Target, the PTS fructose transporter subunit IIB from Psychromonas sp.: MSYKYLVYNLKDETKDHKMKKILAVTACTAGVAHTYMAAKILEKKAKERGLEIKVEKQGANGIDGRITQQDVEEASGIIFATDVGVTEMERFEGLVSVQGKVKDGIK

Starting binder, a nanobody of 122 residues: QVQLQESGGGLVQAGGSLRLSCAASGTLARLNLMGWYRQAPGKERELVASIFSSGSTSYADSVKGRFTISRDNAKNTVYLQMNSLKPEDTAVYYCAVLQFAFSGGLTMDDYWGQGTQVTVSS

A model of the two together, with the target as the first chain:
């Protein structure tokens, strides 16, 4: 049996669930509460539509819910709800994105 | 505002094929999800297939291997190729768009077409 068949084994179990995944980053100078509020609203809106979402919160206390390389590889796009520059922004190069401010994410 | 124009429905014999199209007019945000839902008489509306602007797709189990969703981002148009049709596929098929926009706030806006009838005779 060739190693070619072993390589073929990995692909299908991840497509349906992971291809619906959306990422988001919230980052704010106004305080940790605004980044968490925006994250909760994003999660609620995605859940209402049957979408999986992972939200990374960046603030004075560091990063909560860090987006991994695997998350990026599985994602269909990313939402930036940010008032400041995003830490390690290069992770998201190539993803389809939309951009707005934290206050826009709270509404 | 986004308006949706569906086409391609009709009557077909079992085993046949149809291709549905749906063009979105107006401005569509870069991150969006287009797709097809269907509702048969006496049943709840169900997702058939969807496709993100990134190209990522999802299918209902009942149509996997028979239906193919695709899109042309330049035309903001989504297509559903339906092969090996069965009487159980008879339904009104609705085009839908979900977009992720920042306009006065973050919105996840839903838009729906009027529906197109697909009837598969035995």
């Amino acid at each position: 049996m060739s190693y070619k068949y072993l390589v073929y084994n990995l692909k299908d179990e991840t497509k349906d669930h992971k291809m619906k995944k959306i990422l988001a980053v919230t980052a704010c100078t106004a305080g940790v509460a605004h980044t968490y509020m925006a994250a909760k609203i994003l999660e609620k809106k995605a859940k209402e539509r049957g979408l999986e979402i992972k939200v990374e919160k960046q603030g004075a206390n560091g990063i909560d819910g860090r987006i991994t390389q695997q998350d990026v590889e599985e994602a269909s796009g990313i939402i930036f709800a940010t008032d400041v520059g995003v830490t390690e922004m290069e992770r998201f190069e190539g993803l389809v994105s939309v951009q707005g401010k934290v206050k826009d994410g709270i509404k | 505002q986004v308006q949706l124009q569906e086409s391609g429905g009709g009557l077909v014999q079992a085993g046949g094929s149809l291709r549905l199209s749906c063009a979105a007019s107006g401005t569509l945000a870069r991150l969006n999800l287009m797709g097809w839902y269907r509702q048969a008489p006496g049943k709840e509306r169900e997702l058939v297939a969807s496709i993100f602007s990134s190209g990522s797709t999802s299918y209902a189990d009942s149509v996997k291997g028979r239906f193919t969703i695709s899109r042309d981002n330049a035309k903001n148009t989504v297509y559903l190729q339906m092969n090996s049709l069965k009487p159980e596929d008879t339904a009104v098929y609705y085009c839908a768009v979900l977009q992720f926009a920042f306009s006065g706030g973050l919105t996840m806006d839903d838009y729906w077409g009027q529906g197109t009838q697909v009837t598969v005779s035995s």

The site combines a hydrophobic strand surface (target I22, I79 and V98), a helix carrying target L42, K45 and R49, and loops around target K20 and S76. All three binder CDRs reach it. Numbering runs sequentially along each chain, with no antibody scheme, and mutations always belong to the binder. Structures and effects on binding alike come from a computer model's assessment of the interface, not from measurement.

Each mutant is built on and compared with the working design, the best so far.

## Mutant 1: L31R, L98I

L31 in CDR1 rests on target I22, G77, V96 and V98, and L98 in CDR3 lies against target R49. What do L31R and L98I do together?

Prediction: Binding is greatly reduced, and the model cannot place the binder reliably. A charge among hydrophobic side chains is a plausible cause, though L98I may contribute.

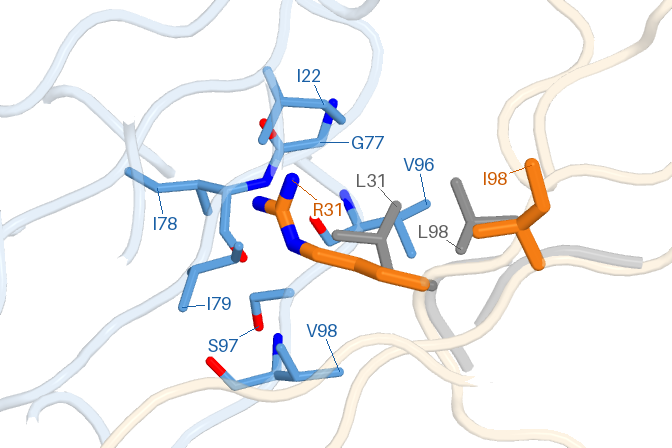
L31R and L98I overlaid on the earlier pose near target I22, V96 and V98, with old side chains gray, new ones orange and target residues blue. The close-ups each come from a single predicted structure, whose polar contacts are dashed; the text goes by what most predictions agree on, which may be fewer bonds.

## Mutant 2: M108D

M108 in CDR3 lies along target K45, A46 and R49, and its backbone hydrogen-bonds to R49. How does M108D fare beside these basic residues?

Prediction: Binding is sharply reduced, with no dependable pose. Lysine and arginine have long hydrocarbon stems, which methionine probably covers better than a short, charged aspartate.

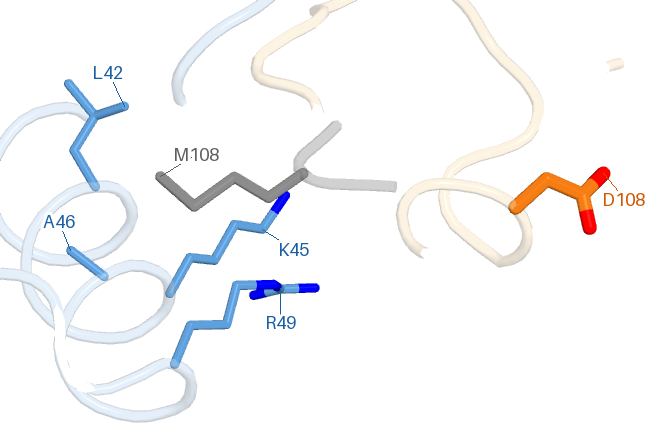
M108D overlaid on the earlier pose beside target K45, A46 and R49.

## Mutant 3: F52I, T57I, S58Y

In CDR2, F52 contacts target K20, I22 and S76, T57 has no steady partner, and S58 meets target K20. What follows from F52I, T57I and S58Y?

Prediction: Binding is reduced, and the pose becomes uncertain. Losing the ring at 52 may matter, but the three effects cannot be separated.

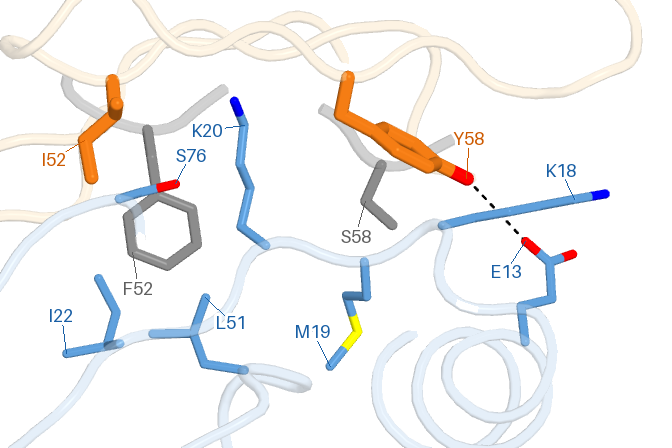
F52I and S58Y near target K20, I22 and S76.

## Mutant 4: L31Q, S56R

L31 sits on the hydrophobic strand surface, while S56 in CDR2 hydrogen-bonds to target S76. What is the effect of L31Q with S56R?

Prediction: The mutant shows much reduced binding and no settled placement. Glutamine may be too polar for that surface, and arginine too long for serine's hydrogen bond.

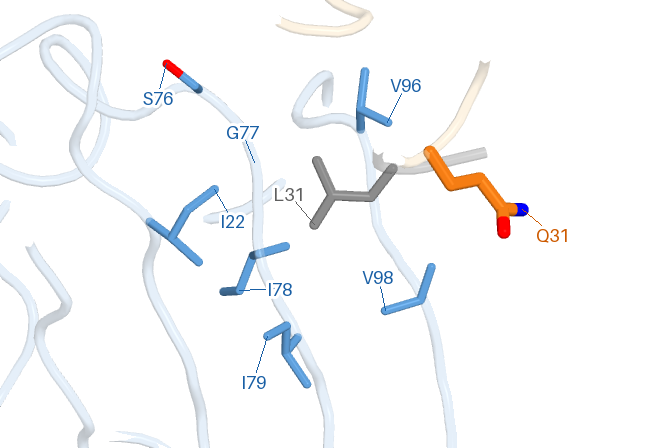
L31Q overlaid on the earlier pose near target I22, V96 and V98.

## Mutant 5: L31V, F52Q

L31 and F52 both touch target I22. What happens with L31V and F52Q?

Prediction: Binding is heavily reduced, leaving no trustworthy pose. Valine is shorter and glutamine polar, so both could weaken the hydrophobic cover over target I22.

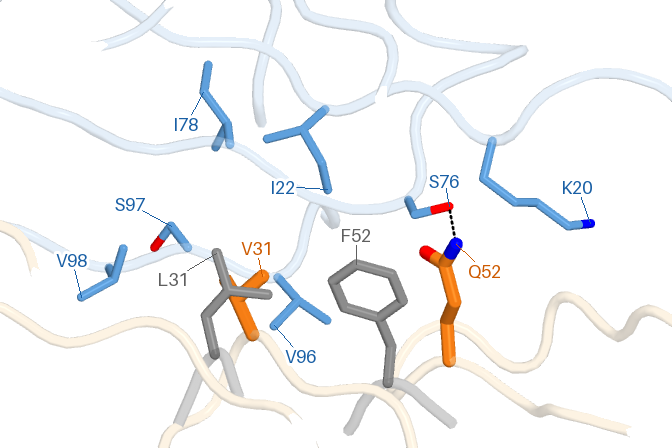
L31V and F52Q around target K20, I22 and V96.

## Mutant 6: L31M, D110E

L31 covers target V96 and V98, and D110 in CDR3 forms a salt bridge with target R49. How do L31M and D110E compare?

Prediction: Binding is essentially unchanged, and the working design stays. M31 adds target I78 and I79, but E110 only grazes target Y5 and R49, and binder G104 loses its backbone bond to target K107. Gains and losses may cancel.

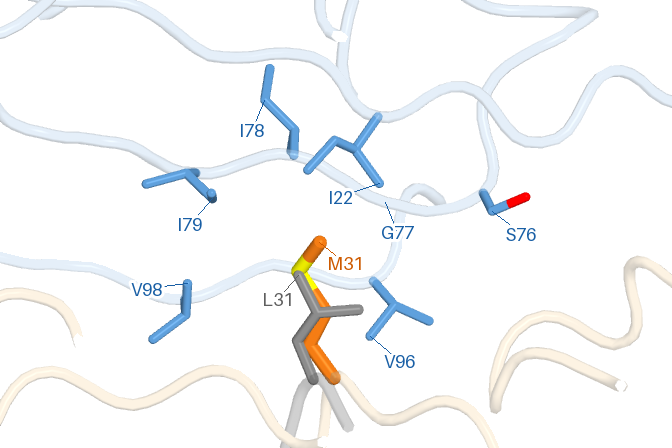
L31M among target I22, I78, I79 and V98.

## Mutant 7: L106F

L106 in CDR3 touches target L42 and makes backbone hydrogen bonds with target K45 and D104. What does L106F do?

Prediction: Binding is improved, and L106F enters the working design. The ring keeps target L42 and reaches target I79 and I106, while its backbone now pairs with target G105 and K107. Fuller hydrophobic packing probably outweighs the loss of binder G104's hydrogen bond.

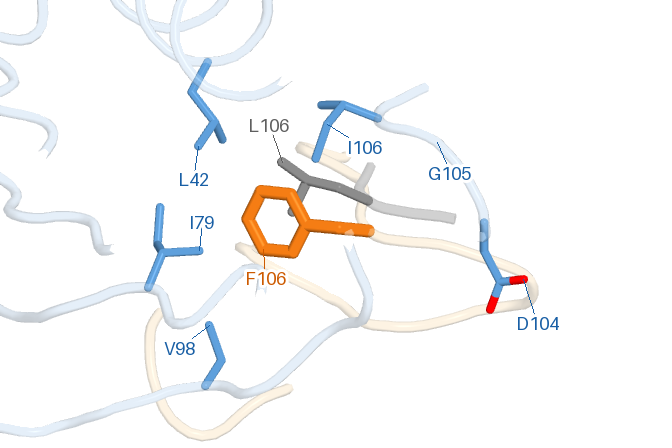
L106F beside target L42, I79 and I106.

## Mutant 8: S53G, S58P

In CDR2, S53 brushes target V96 and S58 rests on target K20. What comes of S53G with S58P?

Prediction: Binding is strongly reduced. G53 has no steady contact, P58 only skims target Y8 and H17, and binder S56 loses its bond to target S76. Flexible glycine and rigid proline may each distort CDR2.

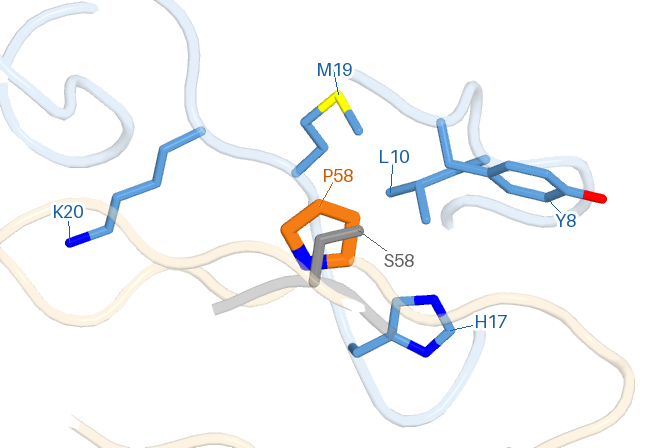
S58P near target Y8, H17 and K20.

## Mutant 9: F52S

F52 now lies against target I22 and S76. What does F52S do alone?

Prediction: Binding is greatly reduced, with no reliable pose. This single mutation suggests that the large hydrophobic ring helps seat CDR2.

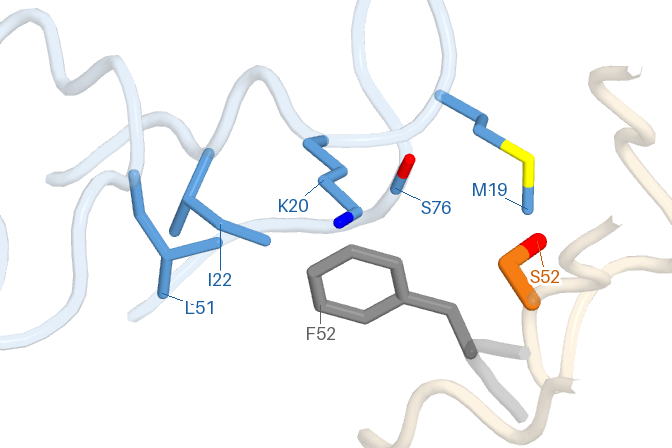
F52S near target K20, I22 and S76.

## Mutant 10: L31W, S103Q

L31 contacts target I22, G77, V96 and V98, while S103 in CDR3 has no steady partner. How does L31W with S103Q fare?

Prediction: A large reduction in binding follows. W31 adds target S76, I78 and I79, and Q103 remains unengaged. However, binder F52 loses target I22, and binder S54 and S56 lose their bonds to target S76. Tryptophan may crowd out CDR2, although it is not tested alone.

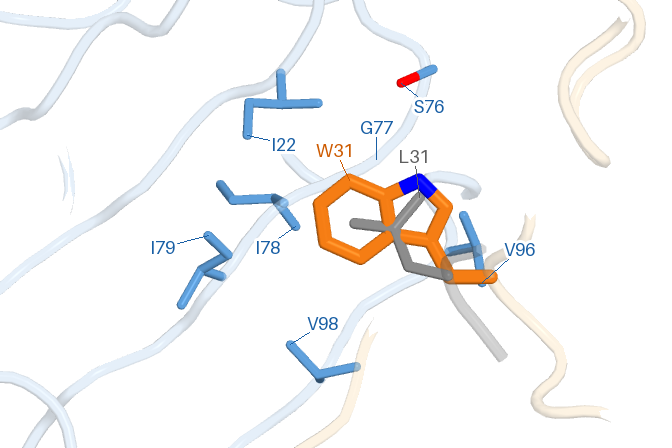
L31W among target I22, S76, I79 and V98.

## Mutant 11: R30N, L33V

In CDR1, R30 grazes target V96, S97 and V98, and L33 rests on target V7. What do R30N and L33V bring?

Prediction: The pair gives improved binding, and both are carried forward. N30 hydrogen-bonds to the backbone of target S97, V33 meets target L6, and binder T57 gains a backbone bond to target K20, while binder R45 leaves target Y3. Asparagine's short amide plausibly suits the strand edge, but either mutation could drive the gain.

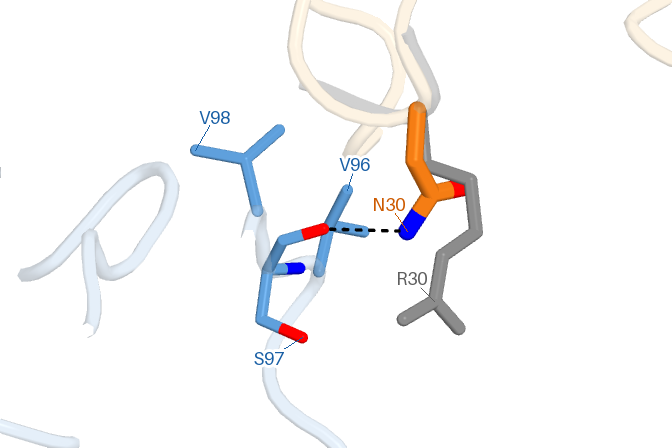
R30N beside target V96, S97 and V98.

## Mutant 12: F52Y, V97W, F100L

F52 contacts target V7, K20 and S76. In CDR3, V97 brushes target L6 and F100 rests on target L51. What is the effect of F52Y, V97W and F100L?

Prediction: Binding is severely reduced, and no clear pose emerges. An added hydroxyl, extra bulk or a lost ring could each be responsible.

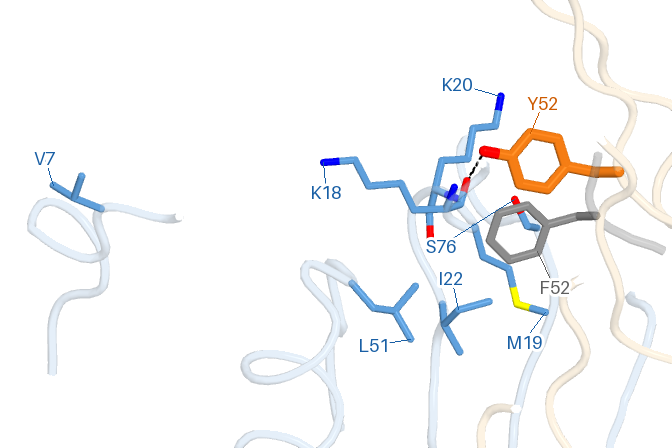
F52Y near target V7, K20 and S76.

## Mutant 13: F106L

F106 now lies against target L42, K45 and I79, with backbone bonds to target K45 and D104. What does the reversion F106L do in this setting?

Prediction: Binding is reduced, so F106 stays. Leucine keeps both backbone bonds and target L42, but no longer packs against target K45 or I79. The ring's extra reach therefore seems to be what counts.

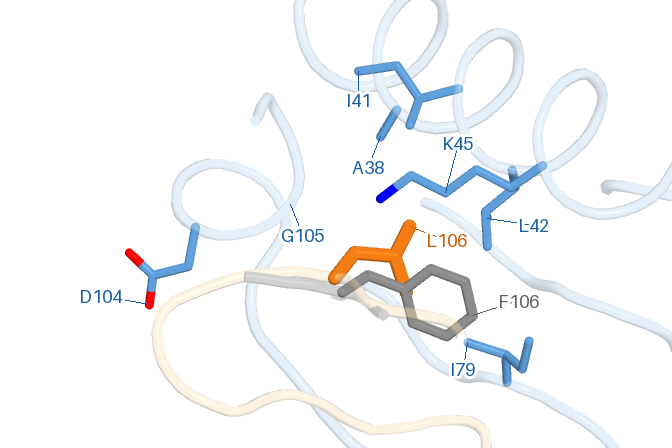
F106L among target L42, K45 and I79.

## Mutant 14: T57E

T57 hydrogen-bonds to target K20 through its backbone. How does T57E affect binding?

Prediction: Binding is about the same, and T57 is retained. E57 makes the same backbone bond and no salt bridge, so the side chain probably contributes little.

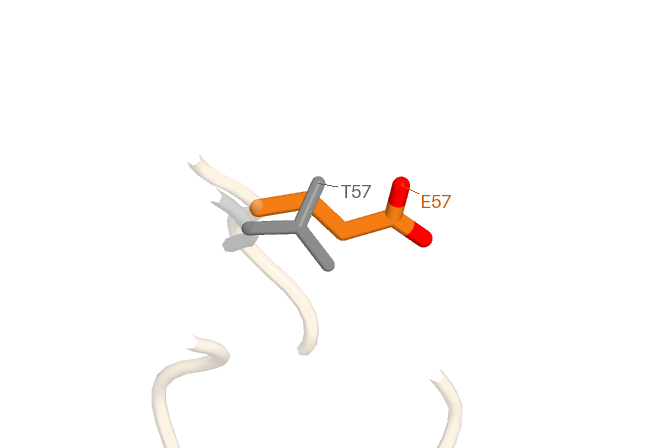
T57E, with no target residue close enough to be drawn.

## Mutant 15: G104S

Binder G104 in CDR3 lightly touches target K107. What happens with G104S?

Prediction: There is no appreciable change in binding, and glycine stays. S104 makes a backbone hydrogen bond to target K107, apparently worth little by itself.

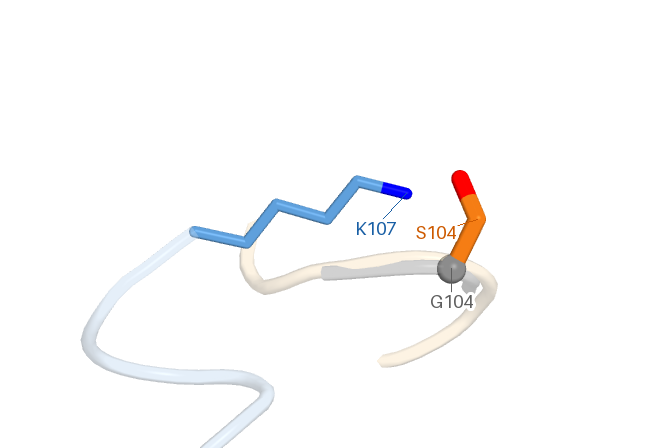
G104S beside target K107.

## Mutant 16: S54G, S58T, G105A

S54 in CDR2 touches target S76 and hydrogen-bonds to its backbone, while S58 skims target V7 and K20. Binder G105 in CDR3 grazes target D104 and K107. What do S54G, S58T and G105A do together?

Prediction: Binding is improved, and all three join the working design. G54 gives up target S76 and just brushes target V96, and T58 touches as lightly as serine did. A105 packs against target K107, binder G104 bonds to that lysine through its backbone, and binder R45 regains target Y3. Alanine may steady CDR3, but no single mutation can take the credit.

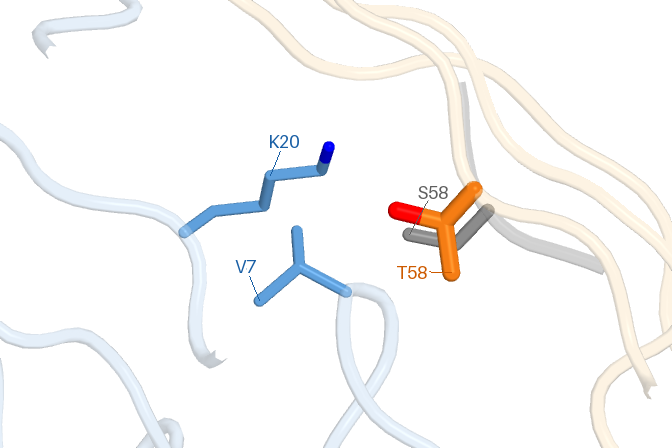
S58T beside target V7 and K20.

## Mutant 17: L31F

L31 rests on target G77, V96 and V98. How does L31F compare?

Prediction: Binding is effectively unchanged, so leucine remains. F31 adds target I22, S76, I78 and I79, yet these contacts bring no gain. Leucine may already bury enough of this surface.

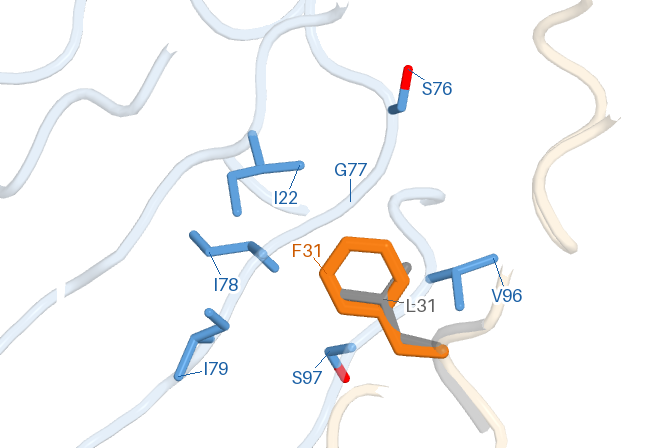
L31F among target I22, S76, I79 and V96.

## Mutant 18: F52W, F102E

F52 contacts target V7, K20 and S76, and F102 in CDR3 spreads over target I79, A81, V98, Q99, G100 and D104. What follows from F52W with F102E?

Prediction: Binding is greatly reduced. W52 shifts onto target I22 and L51 while keeping S76, and E102 retains only target V98. Binder F100 and F106 pick up some vacated contacts, but binder E44, L47 and S56 lose their holds on target K11, N9 and S76, respectively. A carboxylate probably suits this largely hydrophobic patch near target D104 poorly, and tryptophan may add strain.

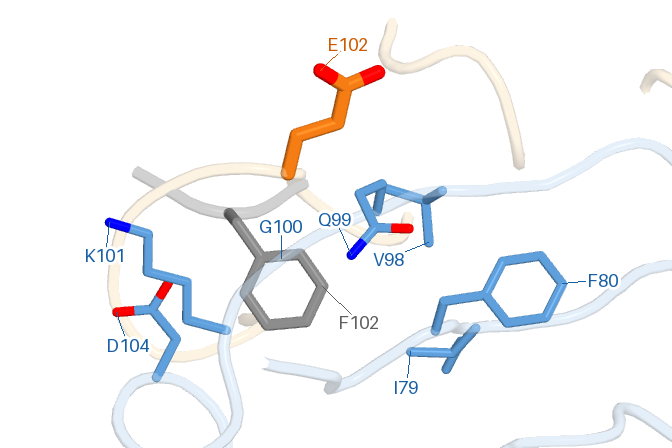
F102E near target I79, V98 and D104.

## Mutant 19: N30I

N30 hydrogen-bonds to the backbone of target S97. What does N30I do?

Prediction: Binding is sharply reduced, with no convincing pose. Isoleucine's side chain cannot make that bond, but the earlier arginine managed without it, so a branched, nonpolar group may also fit badly here.

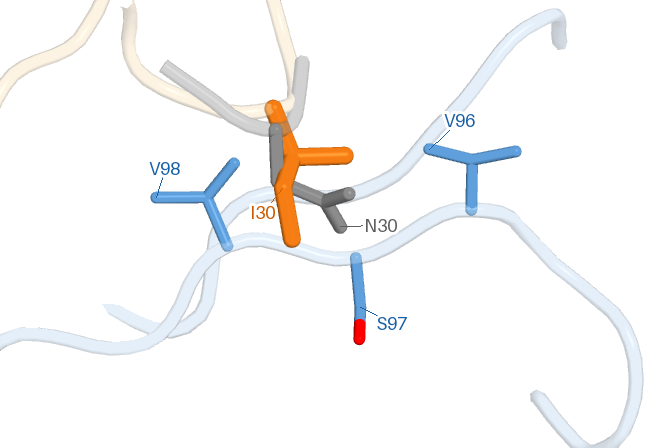
N30I beside target V96, S97 and V98.

## What the target wants

The best design overall is mutant 16, which carries R30N, L33V, S54G, S58T, G105A and L106F. Its interface is modelled with confidence, and its predicted binding is much improved over the start.

Final binder: QVQLQESGGGLVQAGGSLRLSCAASGTLANLNVMGWYRQAPGKERELVASIFSGGSTTYADSVKGRFTISRDNAKNTVYLQMNSLKPEDTAVYYCAVLQFAFSGAFTMDDYWGQGTQVTVSS

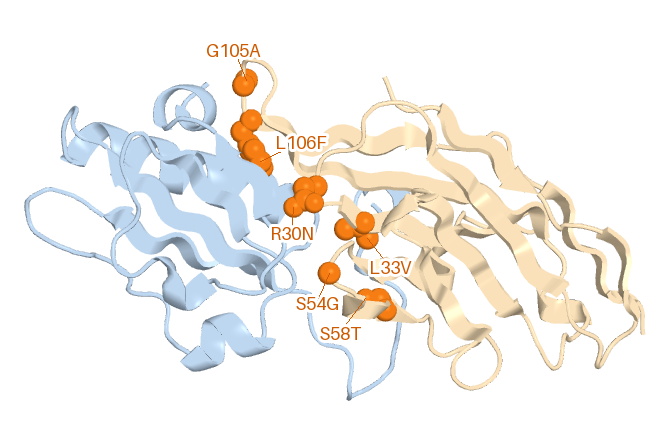
The final complex, with the target pale blue, the binder pale orange and side chains that differ from the start as orange spheres.

The predictions favor hydrophobic side chains of well-matched size. Single mutations support phenylalanine at binder 106, spanning target L42 and I79, phenylalanine at 52 beside target K20 and S76, and methionine at 108 along the target helix. Position 31 accepts leucine or phenylalanine over target V96 and V98, and probably methionine. Binder F102 covers the strand surface around target I79 and V98, though it is never changed alone.

Around this core, the model favors asparagine at binder 30 for the backbone of target S97. The best design also keeps binder S56 bonded to target K20 and S76, and binder D110 paired with target R49. Its framework residues Y37, E44, R45, L47 and W112 hold the target's N-terminal stretch, but no mutant tests them. Binder 57 and 104 tolerate glutamate and serine, respectively, without benefit.

The predictions argue against serine at binder 52, aspartate at 108 and isoleucine at 30. On weaker evidence from combined mutations, they also disfavor other replacements at 52, polar residues, valine or tryptophan at 31, proline at 58 and glutamate at 102. Extra contacts alone do not ensure better predicted binding, especially when neighboring residues lose theirs.